Q: What surface does this minibinder cover on its target, nitrogen regulatory protein P-II from Eubacteriales?

A: The site spans several beta strands and the loops and helices around them. All structures and binding effects discussed here are computed predictions, not laboratory measurements.

Q: The target sequence is: MKGLVIYIRREKLDAVCAVLRRHNAAGFSVSNVEGCGRRKRQIDIEDVAAIPALEPEHLAAKLRVYTVVPDAVVDTLVDEICTAAATDRFGDGKIFIVPVEDAIRIRTRERGETAL

The 68-residue starting binder is: SEELRKNIERLLKFFKRNGVRVYPIYKRSPVAEYESEEPTEPPVSQEILIKAMELLFFLLDELEEEEQ

In silico complex, binder last:
Amino acid sequence: MKGLVIYIRREKLDAVCAVLRRHNAAGFSVSNVEGCGRRKRQIDIEDVAAIPALEPEHLAAKLRVYTVVPDAVVDTLVDEICTAAATDRFGDGKIFIVPVEDAIRIRTRERGETAL
Amino acid sequence: SEELRKNIERLLKFFKRNGVRVYPIYKRSPVAEYESEEPTEPPVSQEILIKAMELLFFLLDELEEEEQ
Repeated sequence: MKGLVIYIRREKLDAVCAVLRRHNAAGFSVSNVEGCGRRKRQIDIEDVAAIPALEPEHLAAKLRVYTVVPDAVVDTLVDEICTAAATDRFGDGKIFIVPVEDAIRIRTRERGETAL
Repeated sequence: SEELRKNIERLLKFFKRNGVRVYPIYKRSPVAEYESEEPTEPPVSQEILIKAMELLFFLLDELEEEEQ
């Protein structure tokens, strides 16, 4: 199973949510992407610790949508989300596809894709 | 800038080592879709992954604006 971390323009949220509802029935979260202020952000990993922090204005321009989906639907979802969110201009956003080791439904203790 | 590109490369290598694929919504983005490798390092926290994603996202936007 994979996590989809979706950074999109604010005005594209409704279109992306429609795609997700067709495939994922509402198992997703939406967050504002906010900066850490005007100071450099430290990332606690060796390879990237020296990279300067981003300015808050860029962070406030996007929304982050997160969902966990079965492997089988990843490519279809990515294609449909890109179609729904694209304006064919730079700054349209990015999708990160992250491996998810397991998912557990707390109520039933179901594991894996059945817990989604 | 050359420093910007080097930092982007560091982040892309970090994501590759952690099995994260990066897919641009903008088709003409300088970052092409690529397959992740199997993770070769201990798992990092999800908080670190999210921070790195935000950093890469904004560095790529900056690069795309410079190349306009």

Each candidate is compared with the working design, the best so far. What does the binder mutation p.Asn7Glu mean for target engagement?

A: Probably no change. With either residue at this first-helix position, the binder has no reliable predicted placement, so there are no contacts to interpret. The starting binder remains the working design.

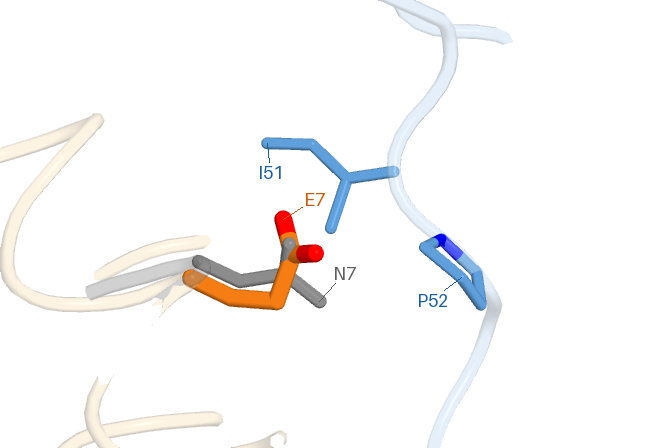
Binder mutation p.Asn7Glu, with the old side chain gray, the new one orange, and target Ile51 and Pro52 blue. These views use one predicted model apiece and draw its polar contacts as dashes; the description keeps to bonds found in a majority of the models.

Q: Does p.Asn18Arg help or hurt?

A: It is predicted to help, and it enters the working design. The binder now adopts a defined position, with Arg18, in its first helix, just brushing target Pro99. So faint a contact does not explain the gain.

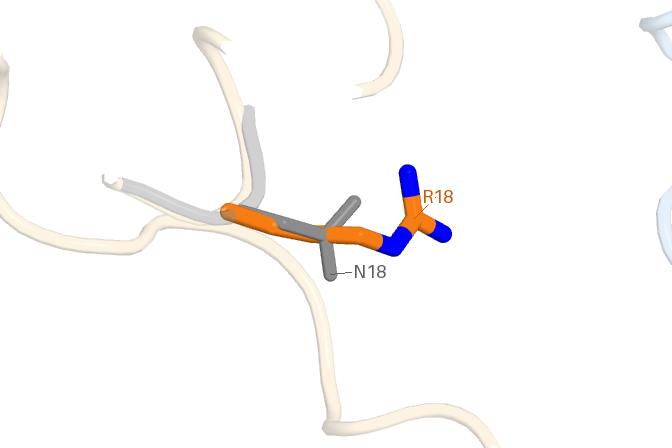
Binder mutation p.Asn18Arg, with no target residue close enough to draw.

Q: How does p.Val20Ala + p.Phe57Tyr affect affinity?

A: No discernible effect is predicted, so neither is kept. In a binder loop, Ala20 retains valine's contact with target Val98 but loses Phe96. In the second helix, Tyr57 keeps target Tyr7, Lys62 and Lys94 and adds Leu59 and Phe96. Gains and losses may cancel.

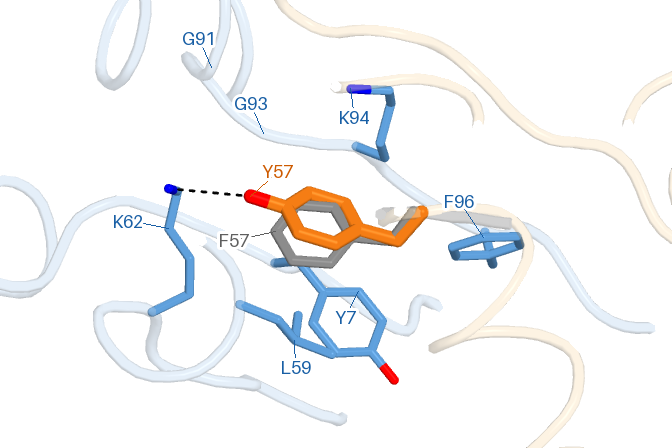
Mutation p.Phe57Tyr with target Tyr7, Leu59, Lys62, Lys94 and Phe96.

Q: What happens to engagement with p.Val20Leu + p.Leu60Met?

A: It probably becomes far weaker, and the pair is dropped. Binder Val20 normally rests on target Phe96 and Val98, and binder Leu60 on target Lys94, but this candidate has no dependable placement. Both replacements are hydrophobic, which suggests a problem of shape, though either could be responsible.

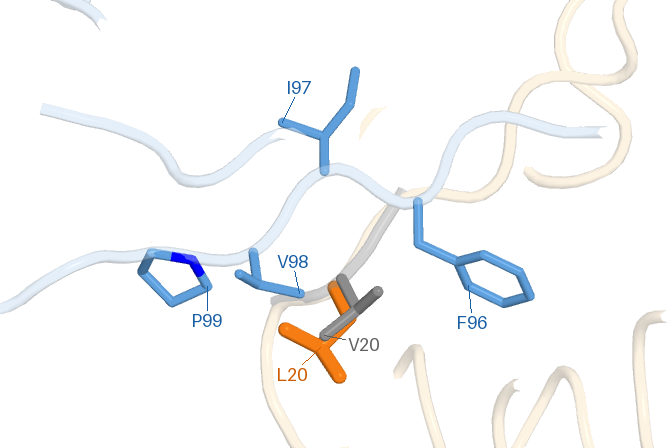
Mutation p.Val20Leu with target Phe96, Ile97, Val98 and Pro99.

Q: Is p.Glu3Ser + p.Glu47Gln a help or a hindrance?

A: Neither, by prediction, so the working design stands. Neither binder glutamate holds a steady target contact. Afterward, Ser3 only grazes target Gln42 and Gln47 still has no partner, so these charges seem to matter little.

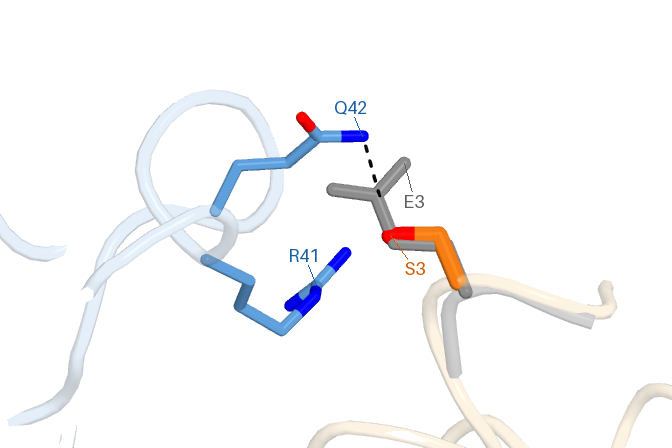
Mutation p.Glu3Ser with target Arg41 and Gln42.

Q: What does p.Ala52Glu do to affinity?

A: Predicted affinity is about the same, and alanine stays. Neither side chain at this second-helix position consistently reaches the target. Elsewhere, the binder gains contact with target Val33 and Phe90, while its Leu55 leaves target Ile43.

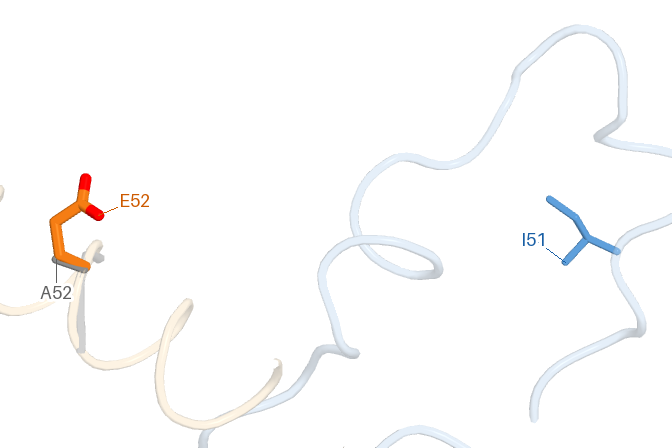
Mutation p.Ala52Glu with target Ile51.

Q: How should engagement respond to p.Leu11Phe + p.Asp61Tyr?

A: Probably with no change, and neither is adopted. Binder Leu11 skims target Ile45, whereas Phe11 lies against Ile51. Binder position 61 trades a salt bridge to target Lys94 for packing against His58, Phe90 and Gly91. The aromatic contacts may merely make up for the lost charge pair.

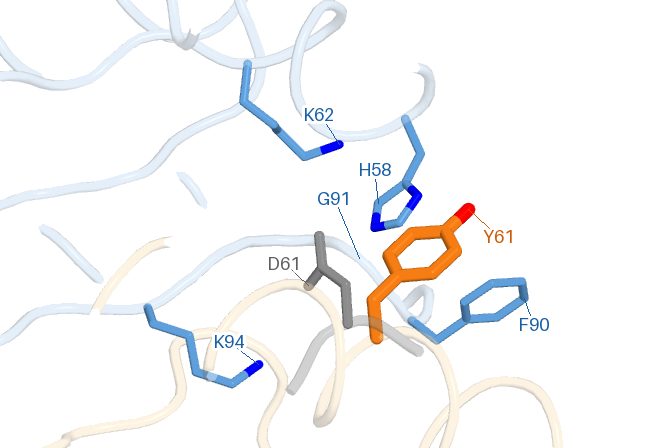
Mutation p.Asp61Tyr with target His58, Phe90, Gly91 and Lys94.

Q: Does p.Phe14Asp help or hurt?

A: It hurts predicted binding, so phenylalanine stays. Both residues reach target Ile45 from the first helix, but aspartate brings a negative charge near target Glu46. Repulsion and the loss of a hydrophobic ring plausibly outweigh the contacts gained elsewhere along that helix.

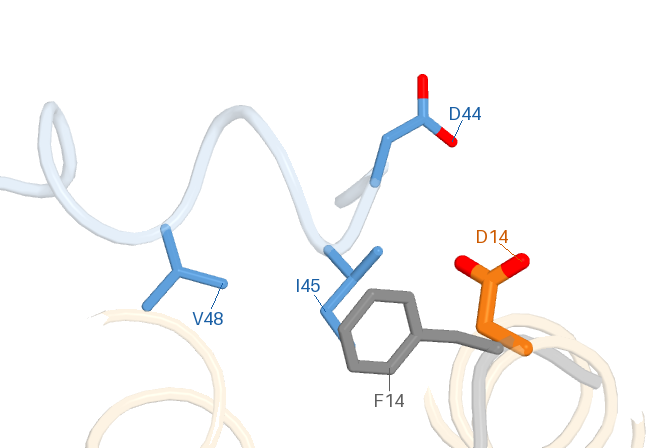
Mutation p.Phe14Asp with target Asp44, Ile45 and Val48.

Q: What is the effect of p.Tyr26Arg + p.Phe57Met on affinity?

A: Predicted affinity increases, and both join the working design. Flexible Met57 keeps target Tyr7, Lys62 and Lys94 and adds Leu59 and Gly93. In a binder loop, Tyr26 lies against target Asp88, Arg89 and Phe90, whereas Arg26 only grazes Cys82, Ala86 and Asp88. However, neighboring Lys27 gains packing there and a backbone hydrogen bond to target Asp88. Some contacts disappear, including binder Asp61's salt bridge to target Lys94. Neither mutation can be credited alone.

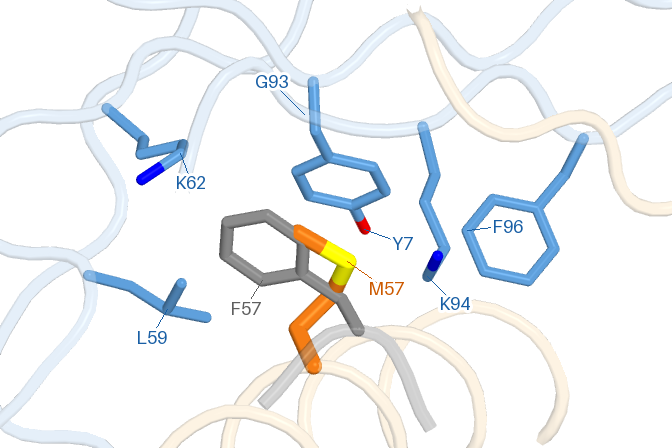
Mutation p.Phe57Met with target Tyr7, Leu59, Lys62, Gly93 and Lys94.

Q: What follows for engagement from p.Pro24Asp?

A: Probably stronger engagement, and it is carried forward. Proline, in the binder's first strand, makes only glancing contact with target Cys82, Gly93 and Lys94. Aspartate settles against that lysine and forms a salt bridge, a plausible source of the gain. The binder also shifts: its Arg17 pairs with target Asp47, and its Arg26 meets target Asp88 and Arg89 as binder Lys27 lets go of that loop.

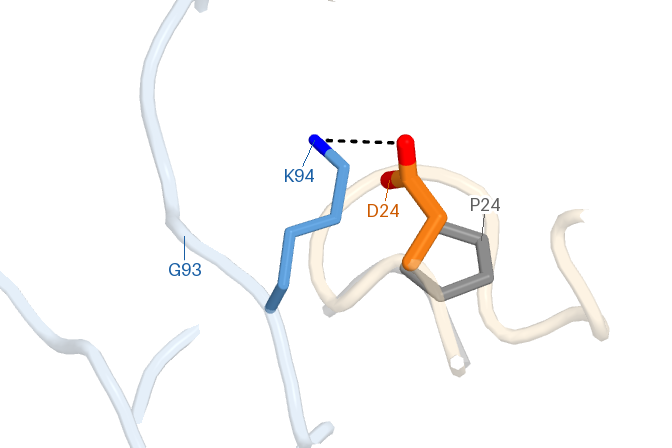
Mutation p.Pro24Asp with target Gly93 and Lys94.

Q: Is p.Leu55Tyr helpful or harmful?

A: Neither, in the prediction, and leucine stays. From the second helix, leucine contacts target Ile43 and Ile51, while tyrosine contacts Ile51, Pro52 and Leu54. Binder Asn7 also loses target Ile51, so packing seems redistributed without improving.

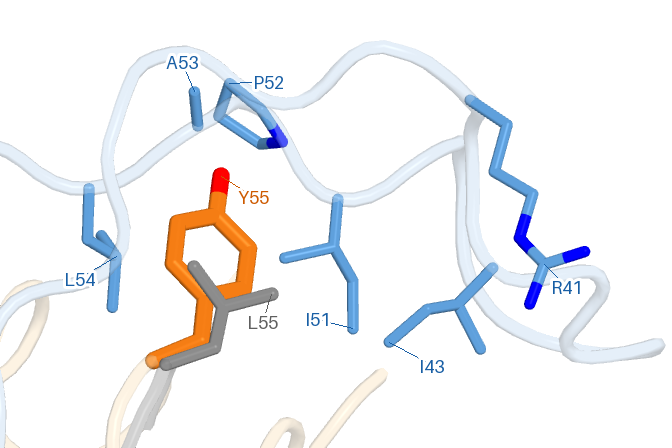
Mutation p.Leu55Tyr with target Ile43, Ile51, Pro52 and Leu54.

Q: Does p.Arg17Ser alter affinity?

A: Not discernibly, as modelled, and it is not kept. Serine gives up the first helix's salt bridge to target Asp47. That bridge appears dispensable, as charge pairs exposed to water often are.

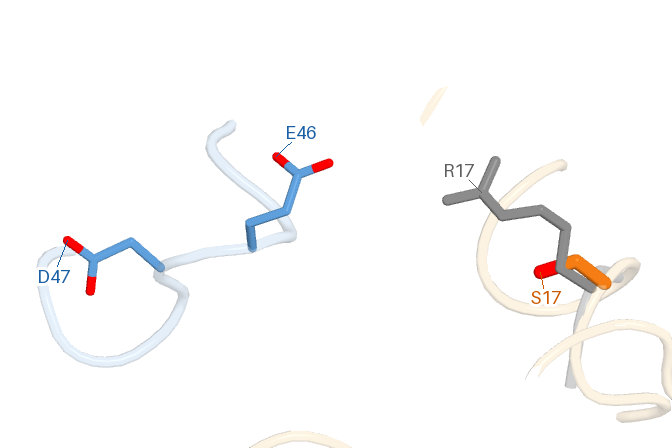
Mutation p.Arg17Ser with target Glu46 and Asp47.

Q: What is the outlook for engagement with p.Arg10Ile + p.Ile50Gln?

A: Probably no change, so the working design holds. Binder Arg10 scarcely reaches target Asp47, while Ile10 rests on Asp47 and Val48. Conversely, Gln50 loosens isoleucine's contact with target Arg64, and binder Glu54 loses its hydrogen bond to target Tyr7. One helix may gain what the other gives up.

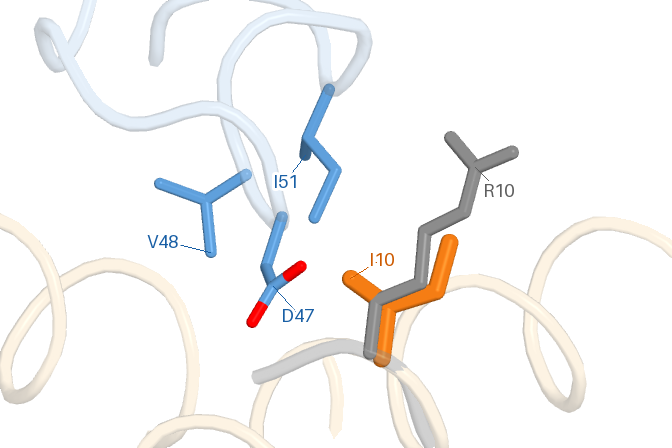
Mutation p.Arg10Ile with target Asp47, Val48 and Ile51.

Q: Does p.Arg21Tyr + p.Arg26Pro help or hurt?

A: It is predicted to hurt badly and is discarded. On the binder's first strand, Tyr21 keeps the packing and backbone hydrogen bond with target Ile97 but loses the salt bridge to Asp75. Binder Pro26 retains target Asp92 but loses Asp88 and Arg89, and binder Asp24 no longer packs against target Lys94. Removing positive charges near aspartates may be costly, as may proline's rigid backbone, but the causes cannot be separated.

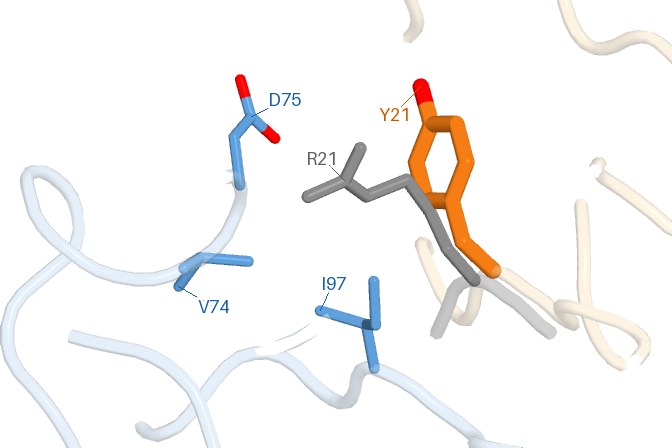
Mutation p.Arg21Tyr with target Val74, Asp75 and Ile97.

Q: How does affinity fare with p.Asp24Leu + p.Glu41Tyr?

A: Computed affinity falls sharply, and neither is retained. Binder Leu24 still touches target Lys94 but cannot pair with its charge, and a restored bridge from binder Asp61 does not rescue the candidate. Binder loop position 41, previously without a steady partner, now meets target Asp47. The earlier gain from Asp24 alone points to its loss as the cause, although Tyr41 may contribute.

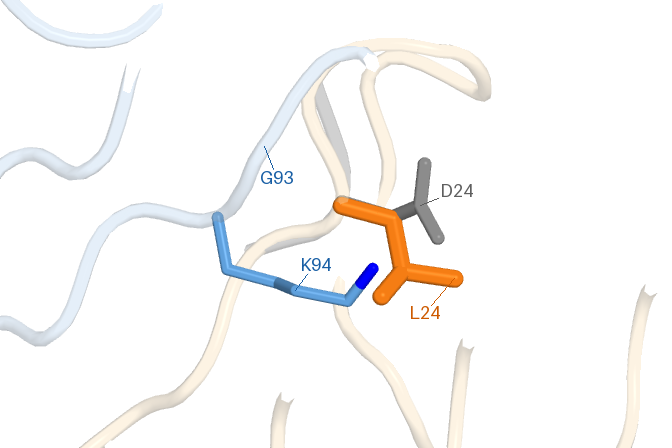
Mutation p.Asp24Leu with target Gly93 and Lys94.

Q: What would p.Arg26Lys do to engagement?

A: Probably nothing, so arginine stays. Lysine lies against the same target residues, Asp88, Arg89 and Asp92, suggesting that either long, positive side chain suits this loop.

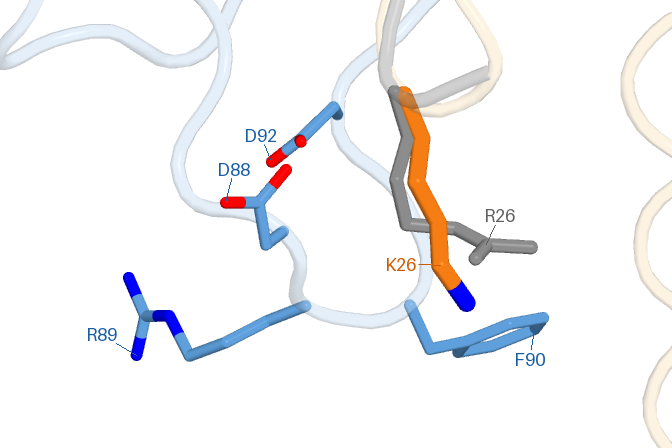
Mutation p.Arg26Lys with target Asp88, Arg89, Phe90 and Asp92.

Q: Does the binder gain or lose from p.Ala52Thr + p.Glu64Gly?

A: Neither is expected, and the pair is set aside. Binder Thr52 brushes target Ile43, as alanine does, and also Ile45. Gly64 loses most of glutamate's contact with target Phe90. Both second-helix positions seem peripheral.

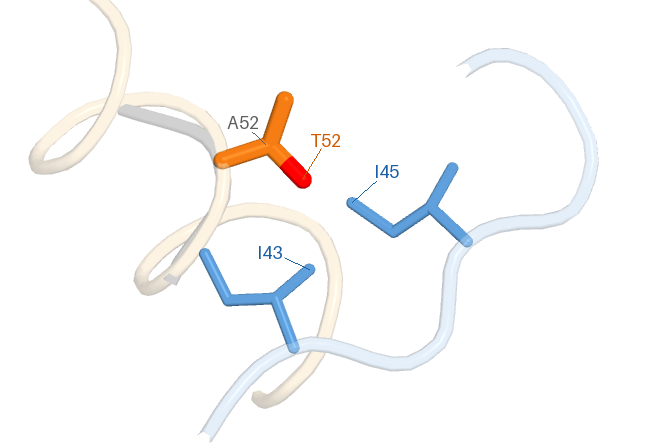
Mutation p.Ala52Thr with target Ile43 and Ile45.

Q: How does p.Lys51His + p.Leu56Gln bear on affinity?

A: No clear effect is predicted, and neither carries forward. Binder His51 sits more fully against target Ile43 than lysine does, while Gln56 preserves leucine's contact with target Phe96. Binder Met57 loses that ring, but binder Asp61 regains its bridge to target Lys94, so the changes may balance.

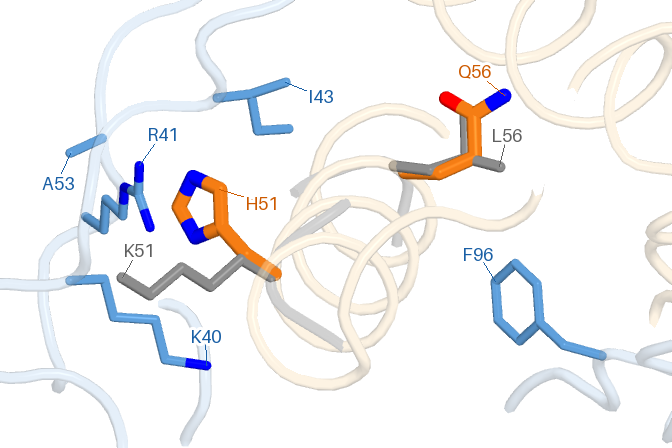
Mutations p.Lys51His + p.Leu56Gln with target Lys40, Arg41, Ile43, Ala53 and Phe96.

Q: What is the consequence of p.Phe14Leu + p.Glu64Asp for engagement?

A: Probably none, leaving the working design unchanged. Binder Leu14 only grazes target Val48, where phenylalanine covers Ile45 and Val48, and binder Asp64 keeps glutamate's contact with target Phe90. Binder Arg17 also loses its salt bridge. Since leucine is tolerated at position 14 and aspartate is not, avoiding negative charge there may matter more than keeping the ring.

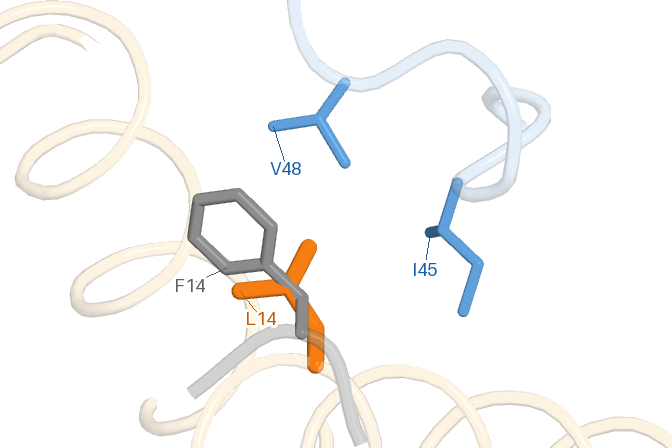
Mutation p.Phe14Leu with target Ile45 and Val48.

Q: Which design is best overall?

A: The one carrying p.Asn18Arg + p.Pro24Asp + p.Tyr26Arg + p.Phe57Met. It is predicted to bind far better than the start, with a confidently modelled interface.

Its sequence is: SEELRKNIERLLKFFKRRGVRVYDIRKRSPVAEYESEEPTEPPVSQEILIKAMELLMFLLDELEEEEQ

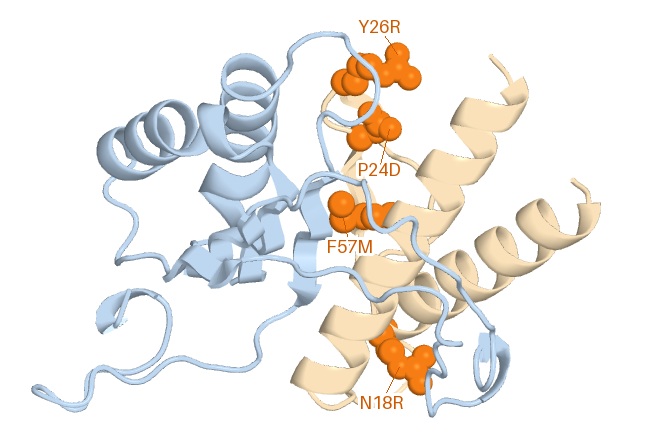
The final complex, with the target pale blue, the binder pale orange and side chains that differ from the start as orange spheres.

Q: What does this target want from a binder?

A: The predictions favor a strand-like pairing, with backbone hydrogen bonds from binder Arg21, Tyr23 and Ile25 to target Ile97, Ile95 and Gly93. Around it they favor complementary charges. The best supported is binder Asp24 against target Lys94. Arginine or lysine fits binder position 26 near target Asp88 and Asp92, and binder Arg21 pairs with target Asp75, though its contribution is never isolated.

They also favor hydrophobic cover: binder Val20 on target Phe96 and Val98, binder Met53 and Met57 on target Tyr7 and Phe96, and a nonpolar binder residue 14 near target Ile45 and Val48. They disfavor aspartate at binder position 14, along with the paired changes that alter Val20 and Leu60, remove Arg21 and Arg26, or replace Asp24 and Glu41. Extra aromatic bulk on the binder's helices brings no predicted advantage in these candidates.